Substitutions in a minibinder against Mg-protoporphyrin IX methyl transferase

The starting design is a 67-residue, three-helix minibinder that lays its second helix against Mg-protoporphyrin IX methyl transferase from Methanomicrobia. All complexes here are modeled, so the structures and binding outcomes are predictions, not measurements.

Target: MAESPIFEIFDGLPRQGPGNNKCTEKAFNLLSSLPAGTKILDIGCGVGMQTIHLAKICNDCHITATDIYQPFLDKLMENAVKEGFDDRITTVCASMDDLPFEAGEFDIIWSEGSIFVIGFEKGLNYWKQFLKDEGYIALTESTWFTDEPSSEVLQFWQDCYPDIKSIPDTEKVIMAVGYDLIDRFKLPASTWYDFYSHLEKRVDEISDNYKGNTDAETILSFNRKEIKIFREHPDEYGYTFFILQKNTNK

Starting design: MDEESEELRRYLRRVLGIDEDDDDPPPFTFAVVPKINYLAKKAFGDRLDDEEIDELVDSFLSLFYGR

Folding the sequences together gives this model.
């Protein structure tokens, strides 16, 4: 199994990326006309803080949470048992590009910070088959918040995720794939600051263990650069929550 | 087969701690996948252009996602 500081720095973090329960709840409250016994598929769920919160705010929902990494799902169920939501959560270990579900099985697909692993357009196209007609998808994606990113920021994202788009350009992809945009909102910078505060502390905690290991030092240095870039340019990019509905005739 | 392409694949396996014969998926998350692109461009940007690196990273990731 993989053993590298690139994974170790996330051990014990409360989240593996930007987000919070308030944003999850805001996105959920933008959905309407949900049937009794609403079925949610949470793709790339990680340890599932959002999964458990969805179960908490929707007492009539059943959530299928999927991730490729079984230890995340084990932790999710451990926490769900502690909070009393395990009877409404099912975990499935699967790749997000090879999902073992029936066509039209779900009312809602949920994906916070994970679609980029297979690509935004590719993910939206592939996942559509698992939604009922007029089903919803709620997801977060990295977006530009400015038309003129600083050259340092632009170069950083070209090295990391060159497919990052403005919100309007992301919406064009959404509509071209066959979804209607219900709403969208930017995640507040505080979700990034909270995540980076924990990440920075973790990077500092393990750095001495890797002194003299050039590859490990490069990984740790990249994390410090990522944190610095956001702190200096918090208005230039971030996550946007998109709330979409599957088109019946498109 | 391009020698630079094989060197990039070996580099990525080394920095991720993945044995040459191991295709079991590691915990690829938001915090990991963009770093893979960055590391590849940092290490090979003088030898391969950005498009070549992007394609090789995509090919590498698909070993684990079955695509």

The binder's second helix touches the target's Phe7, Phe10, Phe116, Cys160 and Phe222. The end of its first helix and the following proline-rich loop also gather around target Phe7, while its tail reaches target Val117. Each mutant is built on the baseline, the best design so far. Below, substituted residues belong to the binder, and the partners they touch belong to the target.

The first mutant combines I18W and K35F. Ile18 only grazes Ala2, whereas Lys35 lies against Ile6 and Phe222, hydrogen-bonds to Asn223 and forms a salt bridge with Glu226. It is expected to bind about as well as the baseline, which stays. Trp18 finds no lasting partner, and Phe35 keeps only the nonpolar contacts. Ring packing may offset the lost polar bonds.

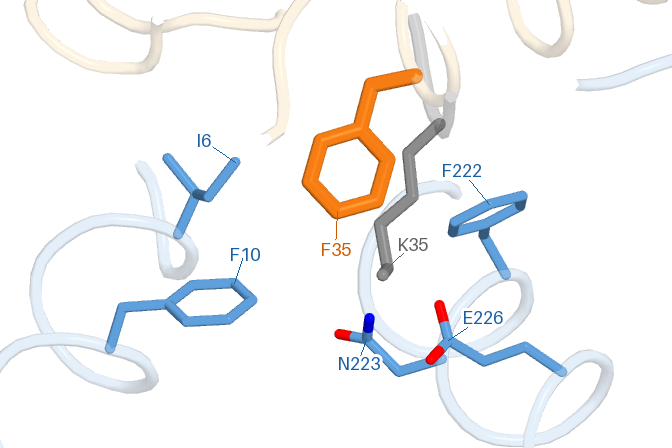
K35F near Ile6, Phe222 and Glu226; in close-ups the old side chain is gray, the new one orange and target residues blue. Throughout, dashed lines are the polar contacts of just the one model drawn; the description keeps to bonds found in a majority of the models.

P26R and K41Y replace a proline resting on Phe7 and a lysine that hydrogen-bonds to the Gln158 backbone. Predicted binding is essentially unchanged, and neither is kept. Arg26 still touches Phe7, while Tyr41 trades the hydrogen bond for packing on Asp159 and Pro162, apparently an even exchange.

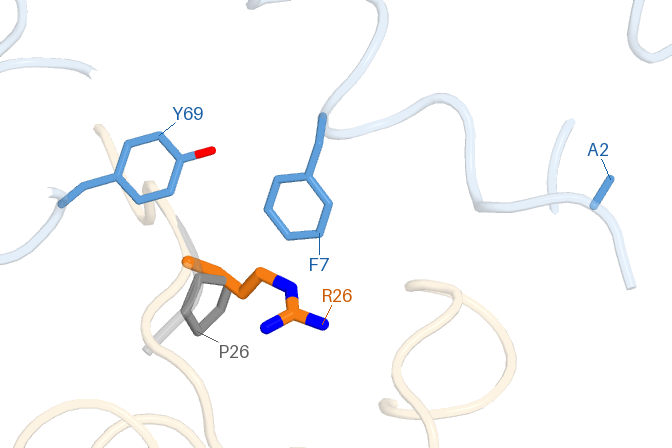
P26R beside target Ala2, Phe7 and Tyr69.

Next come V32S and R67S. Val32 nestles among Ile6, Phe7 and Phe10, and Arg67 hydrogen-bonds to the Val117 backbone and touches Ile118. This mutant is expected to be a weaker binder. It has no reliable modeled placement, so new contacts are unknown. A hydroxyl probably suits that oily patch poorly, though losing the arginine could also matter.

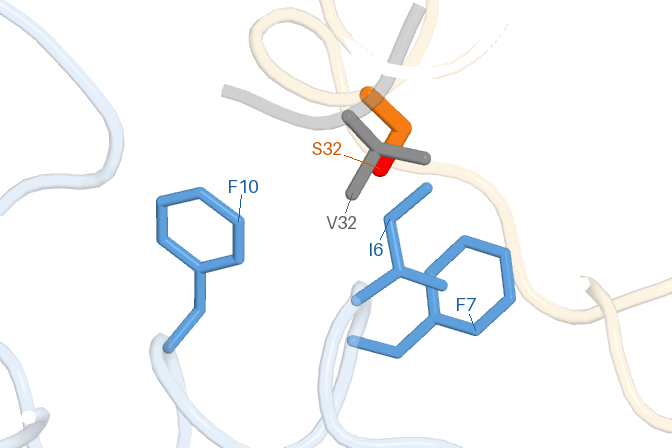
V32S with target Ile6, Phe7 and Phe10.

L39S changes a leucine lying against Thr218 and Ile219, and R67W changes the same tail arginine. A weaker binder is expected, and its position on the target is uncertain. Serine would cover less nonpolar surface, and tryptophan lacks arginine's charge and flexibility; either could be responsible.

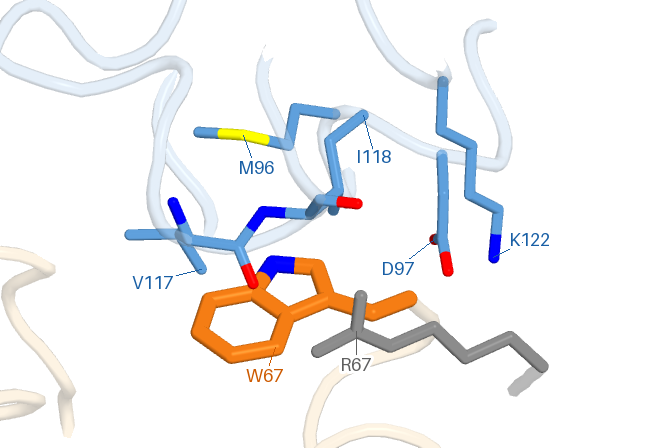
R67W overlaid on the baseline pose, near target Asp97, Val117 and Ile118.

In L16P with G66Y, the original leucine covers Ile6 and Phe7, and the glycine merely brushes Asp97. The mutant is expected to be a much weaker binder and has no convincing pose. Proline lacks the backbone NH a helix uses and may distort the first helix, while tyrosine may crowd the tail.

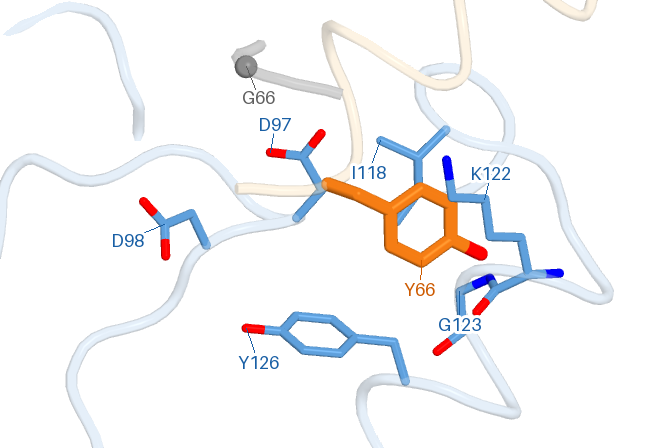
G66Y overlaid on the baseline pose, near target Asp97, Ile118 and Tyr126.

V15D, L16K and R67Y revisit Leu16 and Arg67 and add Val15, which touches Asp215 and makes a backbone hydrogen bond to Ser4. The expected result is a weaker binder, with no dependable placement. Plausibly, Asp15 repels Asp215 and Lys16 brings charge onto a hydrophobic patch, but the three effects cannot be separated.

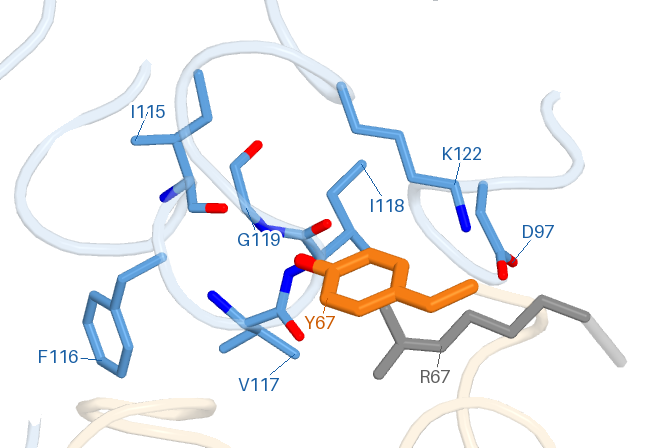
R67Y overlaid on the baseline pose, near target Asp97, Val117 and Ile118.

V15I and P34I alter that same valine and a second-helix proline that touches Cys160. This mutant is expected to be a much stronger binder and becomes the baseline. Ile15 keeps the backbone bond to Ser4, and Ile34 reaches Phe222 as well as Cys160. Binder Phe30 also gains contact with target Tyr161. Isoleucine at 34 may both fill space and steady the helix, although neither substitution is tested alone.

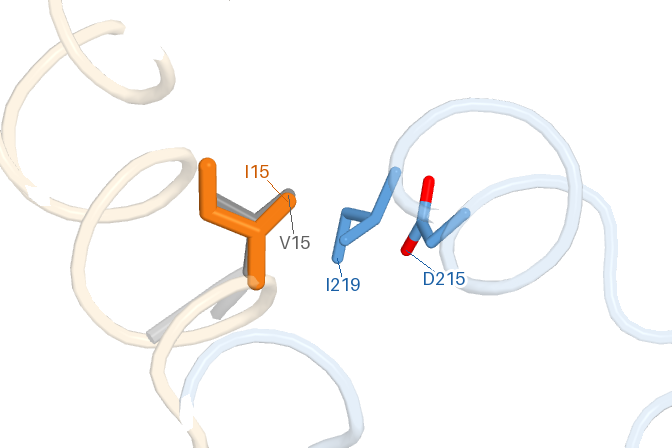
V15I beside target Asp215 and Ile219.

L16E and P27L both affect residues around Phe7: Leu16 also touches Ile6, and Pro27 touches Tyr69 and Phe72. A much weaker binder is expected, and no trustworthy pose emerges. Burying glutamate is likely costly, and leucine may not reproduce proline's compact fit against aromatic rings.

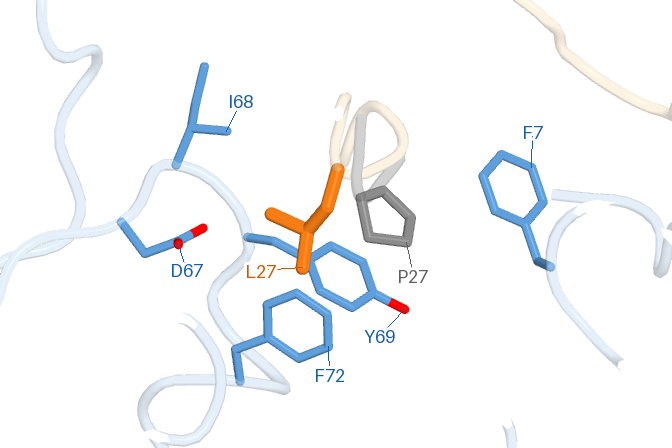
P27L overlaid on the baseline pose, among target Phe7, Tyr69 and Phe72.

Another mutant carries P27A, F28Y and D54E. Pro27 sits in its aromatic cluster, while Phe28 only skims Phe116 and Val117, and Asp54 skims Pro162. It is expected to be a far weaker binder. The pose shifts: Ala27 hardly reaches the target, Glu54 remains marginal, and binder Leu16 leaves Ile6 and Phe7. Tyr28 packs against Met1, Ala2, Phe7 and Tyr69 and hydrogen-bonds to the Ala2 backbone, but these gains apparently cannot replace the original fit.

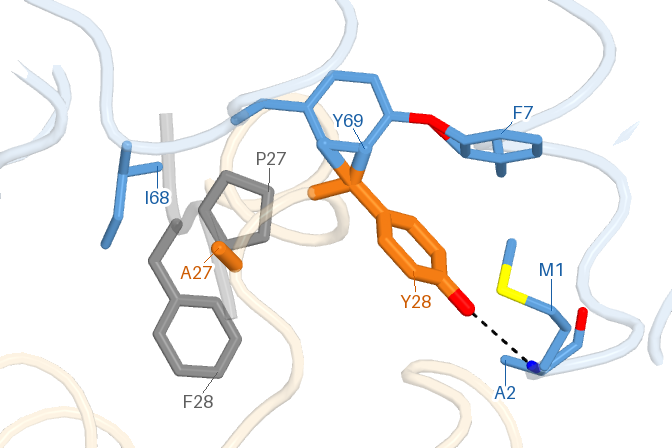
F28Y and P27A near target Ala2, Phe7 and Tyr69, with the old binder overlaid on the new pose.

P26I and N37S replace Pro26, on Phe7, and Asn37, which touches Cys160 and hydrogen-bonds to its backbone. Here the expectation is a much weaker binder. Ile26 retains Phe7 and adds Met1, while Ser37 touches Cys160 without the hydrogen bond. Since position 26 tolerated arginine, the lost bond is a reasonable suspect, though branched isoleucine could also strain the loop.

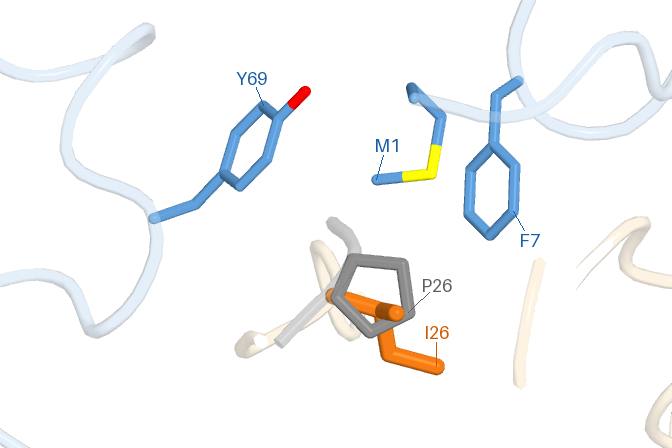
P26I beside target Met1, Phe7 and Tyr69.

K35D is paired with Y38R. In this baseline Lys35 touches Ile6 and Phe222 and bonds to Asn223, while Tyr38 lies across Asp159, Cys160 and Phe222. The pair is expected to make a far weaker binder, and its placement is unresolved. Phenylalanine was tolerated at 35, so aspartate's shortness and negative charge near Glu226 may matter more than the lost positive charge. Removing the tyrosine ring may add to the cost.

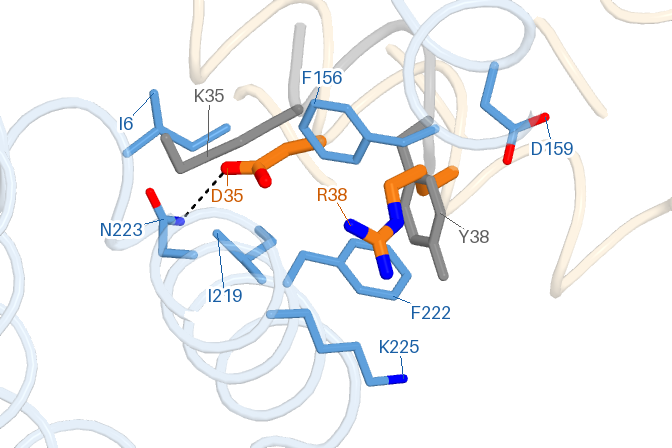
Y38R and K35D near target Asp159, Phe222 and Asn223.

A31S, K35R and G45R change an alanine on Phe10, the same lysine, and a loop glycine with no regular partner. The mutant is expected to be a stronger binder, and all three enter the baseline. Ser31 keeps Phe10 and hydrogen-bonds to the Gln16 backbone. Arg35 retains lysine's contacts and adds Phe10 and a salt bridge to Glu226, while Arg45 pairs with Asp159. Adding polar bonds without sacrificing packing probably helps, though the credit cannot be divided.

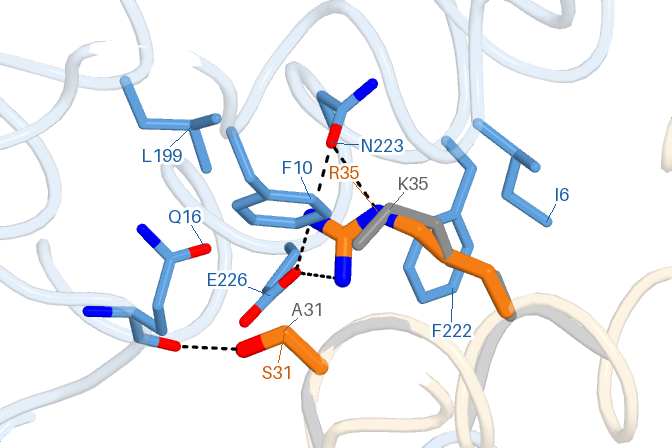
K35R and A31S with target Phe10, Gln16, Phe222 and Glu226.

V32I comes with D49T and L56A. Val32 now touches Phe7 and Phe10; Asp49 and Leu56 have no consistent target contact. Binding is expected to be similar, so the baseline stands. Ile32 extends to Ile6, and the other two remain off the interface. The contacts do not explain why the extra packing brings no gain.

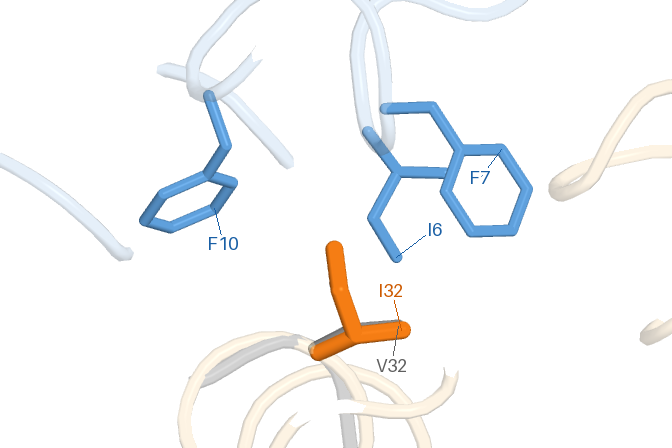
V32I against target Ile6, Phe7 and Phe10.

E6K alters a binder glutamate away from the interface, and Y65F alters a tyrosine resting on Ile68 and Val117. The mutant is expected to be a comparable binder and is not adopted. Lys6 finds no partner, while Phe65 keeps both contacts and adds Ser95, suggesting that the hydroxyl is dispensable.

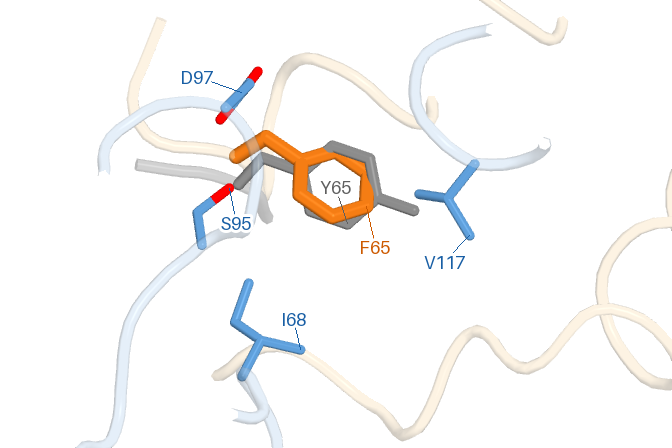
Y65F with target Ile68, Ser95 and Val117.

I15R, N37Y and R67Y replace Ile15, which touches Asp215 and bonds through its backbone to Ser4; Asn37, bonded to Cys160; and Arg67, now only grazing Asp97. This is expected to be a much weaker binder, with no credible pose. Tyrosine may be too bulky to reproduce asparagine's bond, and any attraction between Arg15 and Asp215 evidently fails to rescue the combination.

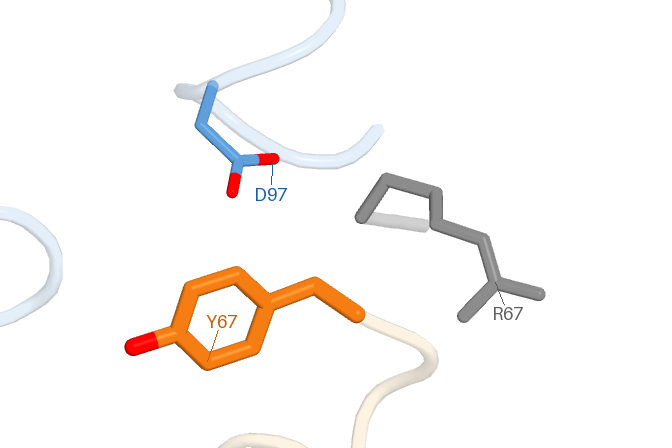
R67Y overlaid on the baseline pose, beside target Asp97.

V33S changes a valine touching Phe116, and Y65F again changes the tyrosine on Ile68 and Val117. No real change in binding is expected, and the baseline remains. Ser33 still meets Phe116, as binder Phe28 now does, perhaps compensating for the smaller side chain. Phe65 keeps Ile68, loses Val117 and makes a backbone hydrogen bond to Ser95.

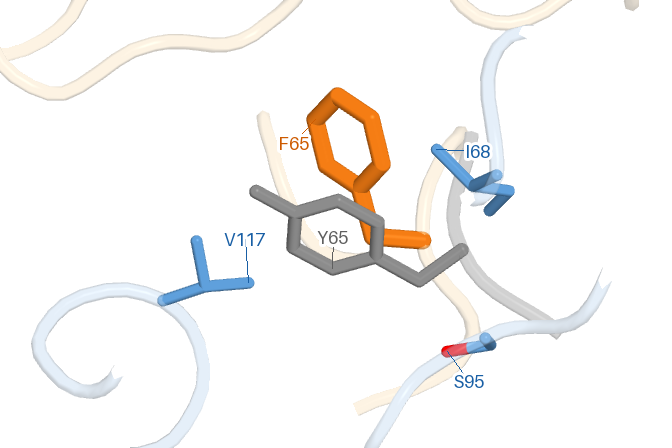
Y65F near target Ile68, Ser95 and Val117.

P26Q and V32I replace the proline on Phe7 and the valine on Phe7 and Phe10. A stronger binder is expected, and both are carried forward. Gln26 only brushes Phe7 and Tyr69, while Ile32 again adds Ile6. Fuller packing may help, but V32I brought no gain with its earlier companions, so glutamine's effect on the loop could matter too.

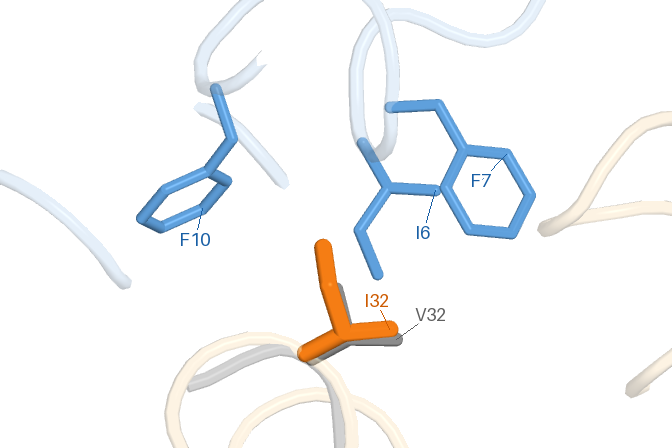
V32I among target Ile6, Phe7 and Phe10.

That mutant is the best overall. It carries V15I, P26Q, A31S, V32I, P34I, K35R and G45R, has a confidently modeled interface, and is expected to be a much stronger binder than the starting design.

Final design: MDEESEELRRYLRRILGIDEDDDDPQPFTFSIVIRINYLAKKAFRDRLDDEEIDELVDSFLSLFYGR

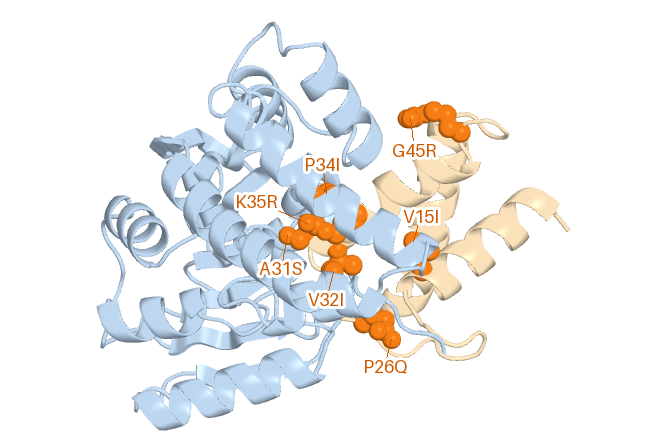
The final complex, with the target pale blue, the binder pale orange and side chains that differ from the start as orange spheres.

The predictions favor hydrophobic coverage of the target's Ile6, Phe7 and Phe10 by binder Leu16 and Ile32, with Pro27 fitted against target Phe7, Tyr69 and Phe72. They favor isoleucine at binder positions 15 and 34, the latter spanning target Cys160 and Phe222 alongside binder Tyr38. Binder Phe30, never varied, supplies a ring against target Phe116. Around this packing, the favored polar residues have specific target partners: Ser31 and Asn37 reach the backbones of Gln16 and Cys160, and Arg35 and Arg45 pair with Glu226 and Asp159. Binder positions 33 and 65 appear more forgiving.

The predictions disfavor charge or proline at binder position 16, charge at 15, aspartate at 35, serine at 32 or 39, and replacing Pro27, Asn37, Tyr38 or Arg67. Every mutant changes several residues, so these preferences are inferred from combinations, with the most support where a pattern recurs.